# A minibinder against a cephalopod fibroblast growth factor

The target is fibroblast growth factor from Coleoidea.

Target sequence: MTLEEPIPLPNDFRFNPNPNKWQPTKKLISRTGYFLCINEDGLVYSSIEHVDCNALLQFETVDTGIVTIKGVQSGRYLAFNSKGVLCGVPTKDESCSFHERMKSLYTLYKSEKYSKKKWFLAISKRGRIKNGRKSRTRKKHSQFLPIKDM

Starting minibinder: PIIKFVEVKSKGGREYLILVIYDPRQRKAEIYIAQLNRLLVPDLPPERASDEYVERIAERLRQ

Computed backbone of the complex, before any changes:
């Protein structure tokens, strides 16, 4: 190992300004180290692989601070059902809206439809997609980082 | 893959999160600065993803 080789620092990597992206695509990684994924059957799962084909998500702003999240490959929208289970639904409706709030270095996603219940997107340390009813038991589990251009 | 989060605070009070993704199967690393939405080095050899290398990036962000 050698430290004298040039390190590609900020001025060395390509900055590609997003000149005409009509809707940004992102991956969503939890502070617990998992990418949130949605498959074609509507299963929401976690993956340690950033190259998982179902990890690419399309975010759409539907109101100030409120977004919908859709799996790009699956075409399915992220939603909580009335039992607090996170799933991918084929048609966008009010259950698909999330308050997106930045707090410090991380972002939180709280269900709009179930706002009074305070259901957040959350992935446990072991990679389990948490039921909304359990989404507040550990603060780190609901902390996410949306990442473009991976 | 091994995933590491490194938090950095600049002298101006800006905060950055460095995300390091190391794929041991391919012996490649990617380093991402989350607040800049940039992938610094998508195919970095593991020795260049060392703590010293990440700290050099962090030092430049601190300024």
């Amino acid at each position: 190992m050698t430290l004298e080789e040039p390190i590609p620092l900020p001025n060395d990597f390509r900055f590609n300004p997003n000149p005409n992206k009509w809707q940004p695509t992102k991956k969503l990684i939890s502070r617990t180290g998992y990418f949130l994924c949605i498959n074609e059957d509507g299963l929401v799962y976690s993956s340690i692989e950033h190259v998982d084909c179902n990890a690419l998500l399309q975010f759409e702003t539907v109101d100030t601070g409120i977004v919908t999240i859709k799996g790009v490959q699956s075409g399915r929208y992220l939603a909580f059902n009335s039992k607090g289970v996170l799933c991918g639904v084929p048609t966008k409706d009010e259950s698909c809206s999330f308050h997106e709030r930045m707090k410090s270095l991380y972002t939180l996603y709280k269900s709009e439809k179930y706002s009074k219940k305070k259901w957040f997107l959350a992935i446990s340390k072991r990679g389990r997609i948490k039921n909304g009813r359990k989404s507040r038991t550990r603060k780190k589990h609901s902390q996410f980082l949306p990442i473009k251009d991976m | 893959p091994i995933i590491k989060f490194v938090e950095v605070k600049s002298k101006g009070g800006r905060e950055y999160l460095i995300l390091v993704i190391y794929d041991p199967r391919q012996r490649k690393a990617e380093i991402y600065i989350a607040q800049l939405n940039r992938l610094l080095v998508p195919d970095l050899p593991p020795e260049r993803a060392s703590d010293e290398y990440v700290e050099r990036i962090a030092e430049r962000l601190r300024q």

Every complex described here is a model, and every binding outcome is a prediction drawn from it rather than a measurement.

## The binder's first two strands

Aspartate in place of the binder's Ile21, on the second strand, gives a poorer predicted binder than the starting design, our first incumbent. The isoleucine only grazes the target's Phe35, His50 and Met150, yet the mutant has no reliable placement. A charge probably sits badly beside this largely nonpolar patch.

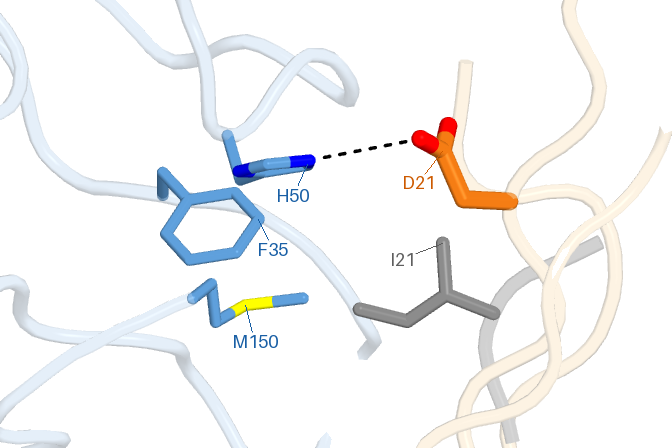
Aspartate in place of Ile21 near target Phe35, His50 and Met150, with the old side chain gray, the new one orange and target residues blue. The close-ups each come from a single predicted structure, whose polar contacts are dashed; the text counts only contacts that most of the models share.

On the first strand, aspartate in place of Glu7 is computed to be unfavorable. The glutamate forms a salt bridge with target Arg31 and lies against Leu105. Aspartate keeps the charge but is a methylene shorter, and the docking becomes uncertain, which suggests that reach matters.

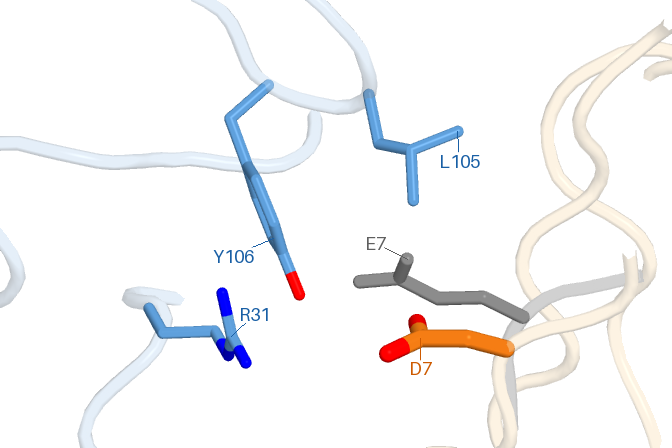
Aspartate in place of Glu7, with target Arg31, Leu105 and Tyr106.

With phenylalanine in place of Leu17, the design is less likely to bind, by the model. This second-strand leucine nestles against the target's Leu105, Tyr106 and Leu145. The mutant finds no convincing arrangement, perhaps because a rigid ring is too bulky for the space.

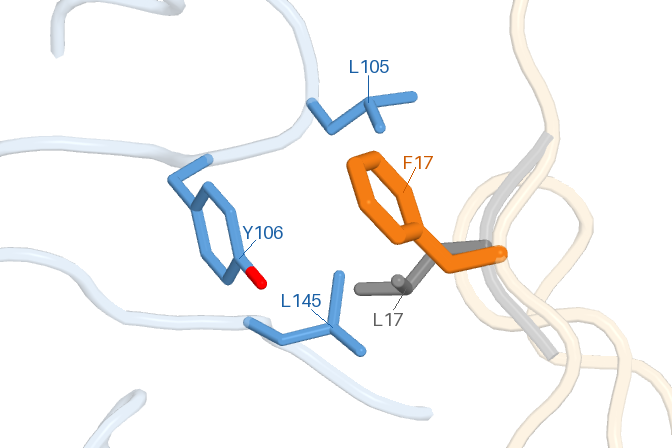
Phenylalanine in place of Leu17, overlaid on the earlier pose beside target Leu105, Tyr106 and Leu145.

Glutamine in place of Phe5 makes a much poorer predicted binder. From the first strand, the ring rests on target Ile29, Arg31 and Tyr106. A flexible, polar amide presumably cannot replace that broad nonpolar face, and no dependable complex emerges.

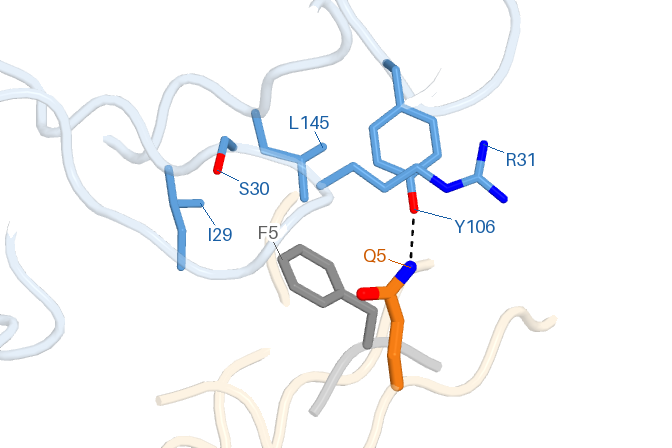
Glutamine in place of Phe5, with target Ile29, Ser30, Arg31, Tyr106 and Leu145.

## The fourth strand and the loop beyond it

Arginine in place of Asp43 is computed to be favorable and joins the incumbent. The loop aspartate has no lasting target contact, whereas arginine lies against target Phe13, a ring that suits its long, flat-tipped side chain. The binder also shifts: its Ile21 settles on target Met150 and its Tyr32 on target Leu145, while its Arg25 loses a salt bridge to target Glu49 and its helix leaves target Ile7 and Leu9. The gain may owe as much to this reseating as to the arginine's own contact.

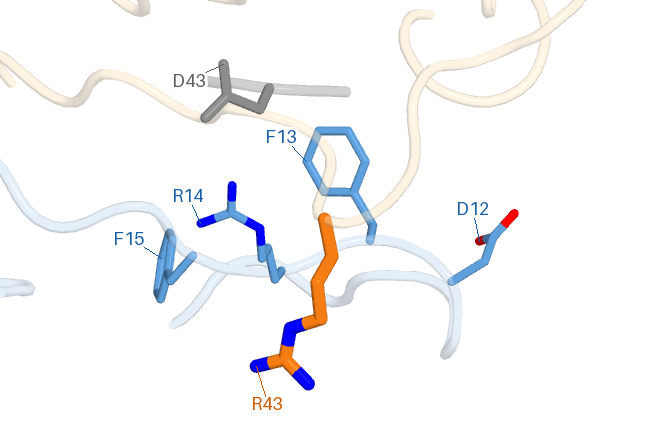
Arginine in place of Asp43 near target Asp12, Phe13, Arg14 and Phe15, with the old binder overlaid on the new pose.

Next door, serine in place of Pro42 yields a poorer predicted binder. Like the proline, serine touches target Phe13, and it adds a hydrogen bond to Asp12. But the binder moves, gaining contacts at the target's Pro10 and Phe13 while its Ile21 leaves target Met150 and its Tyr32 and Ala34 leave target Leu145. The new hydrogen bond apparently does not repay that lost packing.

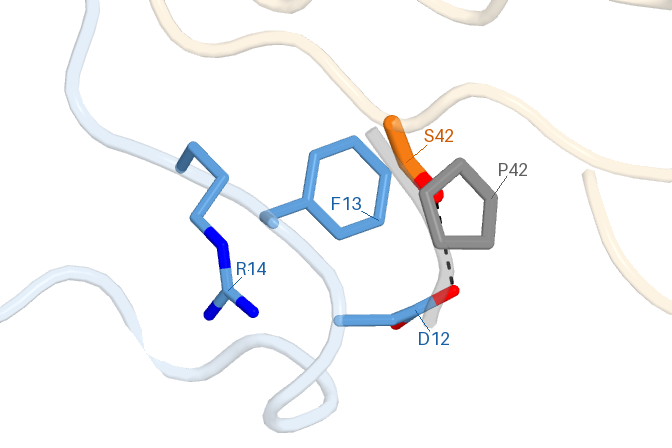
Serine in place of Pro42, with target Asp12, Phe13 and Arg14.

Histidine in place of Asn37 leaves the design far less likely to bind, by the model. The fourth-strand asparagine merely brushes target Lys148, yet the mutant cannot be placed with confidence. So light a contact hardly explains the loss, though there may be little room for a ring.

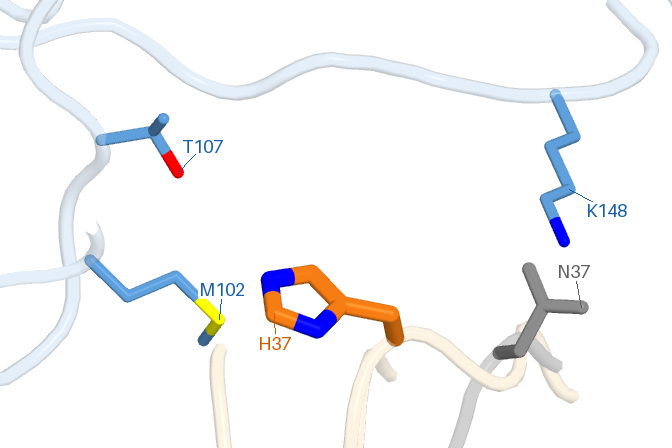
Histidine in place of Asn37, overlaid on the earlier pose near target Met102, Thr107 and Lys148.

## Across the sheet

Valine in place of Phe5 is computed to be strongly unfavorable. In the incumbent, the ring spans target Ile29, Ser30, Arg31, Tyr106 and Leu145. Valine is nonpolar but much smaller, and its complex is poorly defined, so hydrophobicity alone seems insufficient.

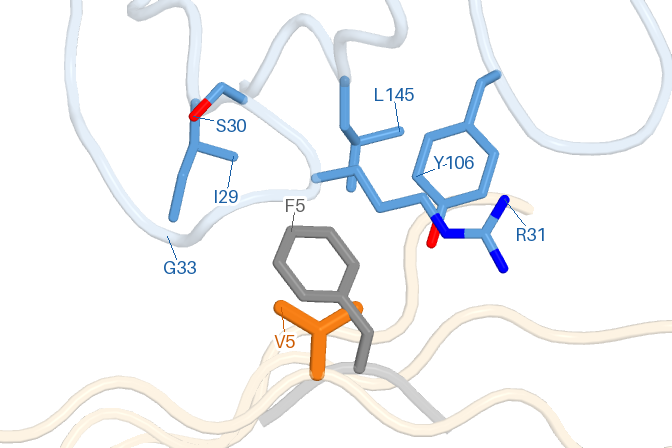
Valine in place of Phe5, with target Ile29, Ser30, Arg31, Gly33, Tyr106 and Leu145.

On the third strand, aspartate in place of Glu30 gives a far poorer predicted binder. Glutamate hydrogen-bonds to target His50, which the shorter aspartate scarcely reaches. The binder slides, picking up target Phe35 and Ser104, but its Leu17, Leu19 and Tyr32 part from target Leu105, Ile29 and Leu145, respectively. Weakening an edge contact seems to unsettle the hydrophobic center.

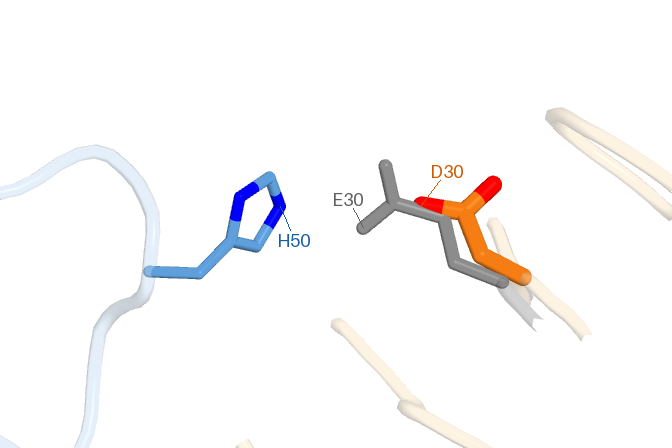
Aspartate in place of Glu30 beside target His50, with the old binder overlaid on the new pose.

Glutamine in place of Arg38, on the fourth strand, is computed to be unfavorable. The arginine skims target Glu5, Pro6, Ile7 and Phe15, while glutamine settles against Phe15 alone. Losing a positive charge near Glu5 may matter, but the contacts offer no firm explanation.

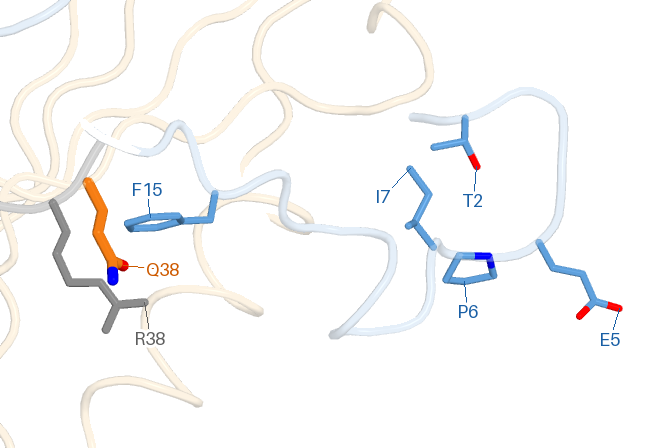
Glutamine in place of Arg38, with target Thr2, Glu5, Pro6, Ile7 and Phe15.

Tryptophan in place of Glu30 makes the design more likely to bind, by the model, and is carried forward alongside Arg43. The hydrogen bond to target His50 gives way to packing between the indole and that histidine. Taken with the aspartate result, this suggests that the position needs to reach His50 and can do without a negative charge.

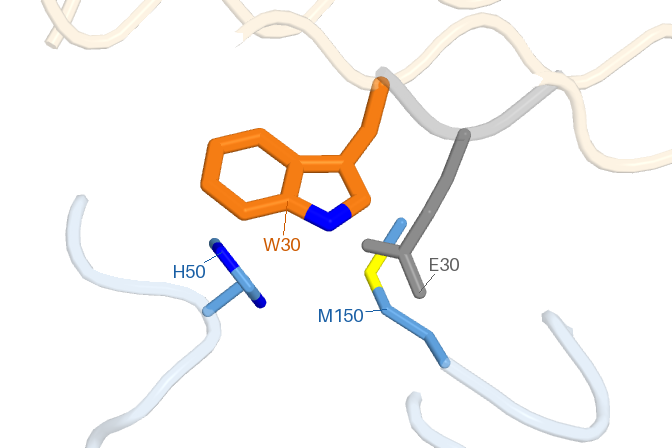
Tryptophan in place of Glu30, with target His50 and Met150.

Glutamate in place of Lys9 produces a much poorer predicted binder, with no trustworthy docking. This first-strand lysine makes no persistent contact with the target, so the interface does not explain the result. The charge reversal might act through longer-range electrostatics or the binder's own fold.

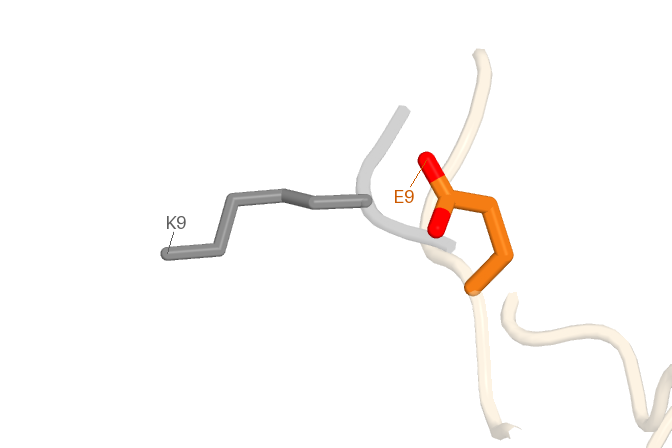
Glutamate in place of Lys9, overlaid on the earlier pose, with no target residue near enough to draw.

Tyrosine in place of Asn37 is computed to be highly unfavorable. The asparagine now sits against target Lys148, and with tyrosine the model again finds no secure fit. Histidine and tyrosine both bring rings, which strengthens the inference that this position needs something compact.

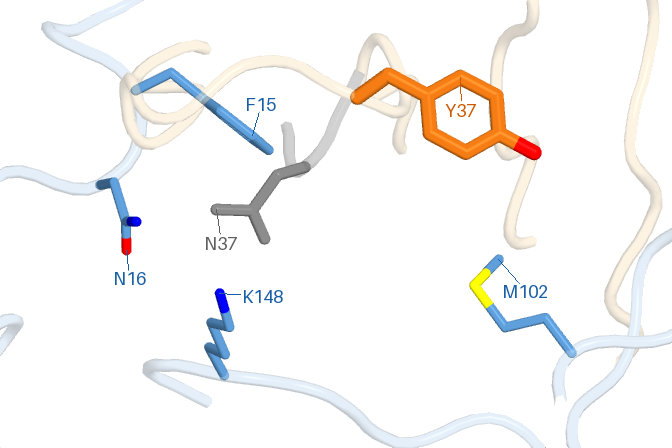
Tyrosine in place of Asn37, overlaid on the earlier pose near target Phe15, Asn16, Met102 and Lys148.

## The loops, the helix and the first strand

With asparagine in place of Leu36, the design is much less likely to bind, by the model. Neither side chain holds a target contact from this loop, but the binder shifts. Its Asn37 gains target Met102, while its Phe5 loses target Ser30 and Leu145 and its Ile21 loses target His50. The leucine may help shape the binder so that those residues line up.

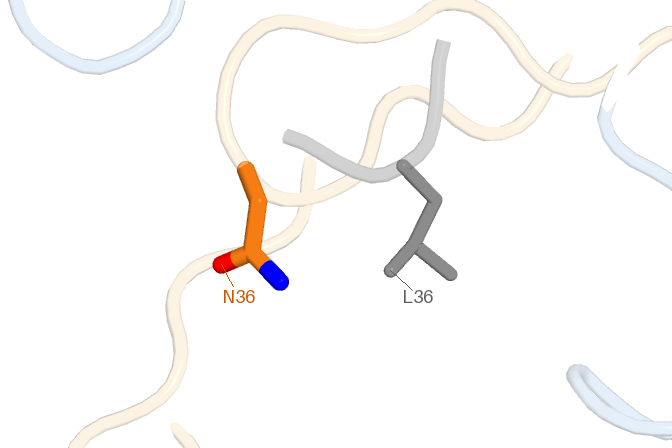
Asparagine in place of Leu36, with the old binder overlaid on the new pose and no target residue near enough to draw.

Tyrosine in place of Ala49 is computed to be about neutral, and the incumbent keeps its alanine. Neither residue engages the target from this helix position, which probably explains why the extra bulk is tolerated.

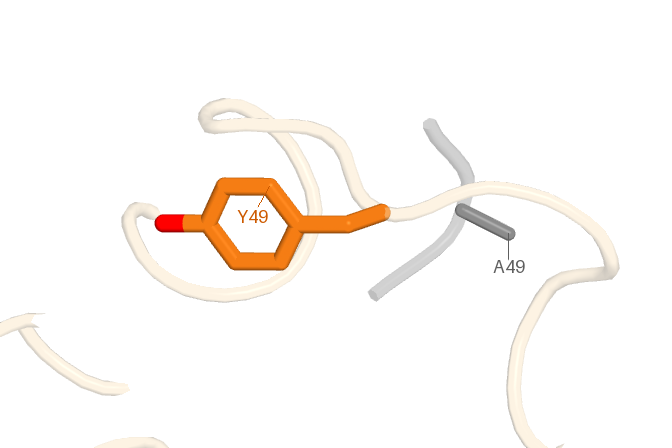
Tyrosine in place of Ala49, with the old binder overlaid on the new pose and no target residue near enough to draw.

Serine in place of Pro46 gives a far better predicted binder, which becomes the incumbent. Neither proline nor serine maintains a target contact from this loop, although the pose changes. The contacts leave the gain unexplained; freeing the backbone from proline's ring may let the binder seat better.

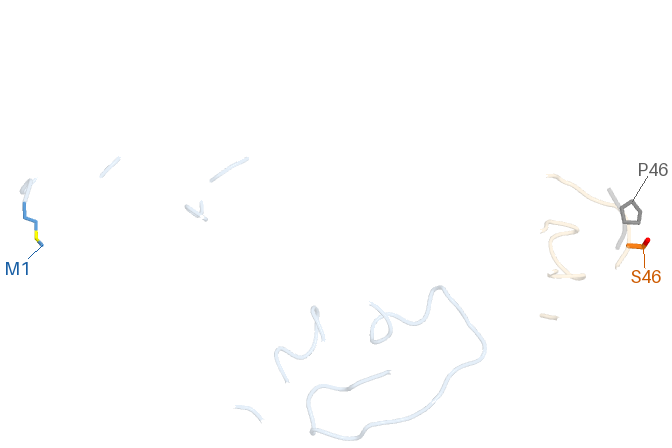
Serine in place of Pro46, with target Met1.

Tyrosine in place of Phe5 is computed to be very unfavorable. Tyrosine hydrogen-bonds to the backbone of target Ser30 and still touches Arg31, but gives up Ile29, Tyr106 and Leu145. As the binder moves, its Glu7 loses a hydrogen bond to target Tyr106 and its Leu39 leaves target Met150. Satisfying the added hydroxyl seems to draw the ring out of its nonpolar seat.

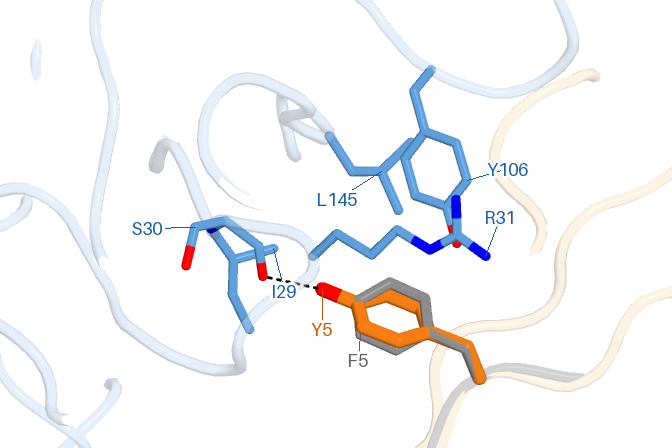
Tyrosine in place of Phe5 among target Ile29, Ser30, Arg31, Tyr106 and Leu145, with the old binder overlaid on the new pose.

## The interface as a whole

The best design carries tryptophan in place of Glu30, arginine in place of Asp43 and serine in place of Pro46. It is a far better predicted binder than the start, with a confidently modeled interface.

Final sequence: PIIKFVEVKSKGGREYLILVIYDPRQRKAWIYIAQLNRLLVPRLPSERASDEYVERIAERLRQ

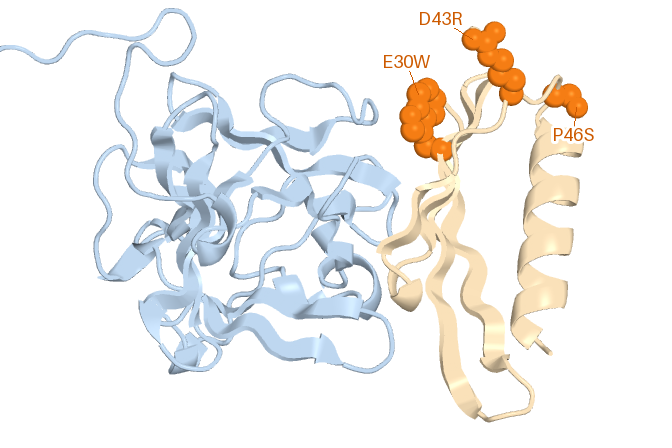
The final complex, with the target pale blue, the binder pale orange and the side chains that differ from the start as orange spheres.

The predictions favor a sheet that lays nonpolar side chains over the target's Ile29, Leu105, Tyr106, Leu145 and Ile147. The binder's Ile3, Phe5, Leu17, Leu19, Tyr32 and Ala34 supply them, though only Phe5 and Leu17 are tested. Position 5 appears to need a full-sized ring without a polar tip, and position 17 does better with leucine than phenylalanine.

Around that center, the model prefers the binder's long Glu7 for target Arg31 and Tyr106, its nonpolar Ile21 for target Phe35, His50 and Met150, and its broad Trp30 for target His50. The binder's compact Asn37 lies against target Lys148 and hydrogen-bonds to Asp149. Serine at 46 and arginine at 43 are favored too, although neither holds a steady target contact in the final complex.

The predictions argue against shortening the side chains at binder positions 7 and 30, adding rings at 37, placing negative charge at 9 or 21, and making the polar replacements tried at Leu36, Arg38 and Pro42. They also warn against buying a new hydrogen bond at the cost of hydrophobic packing.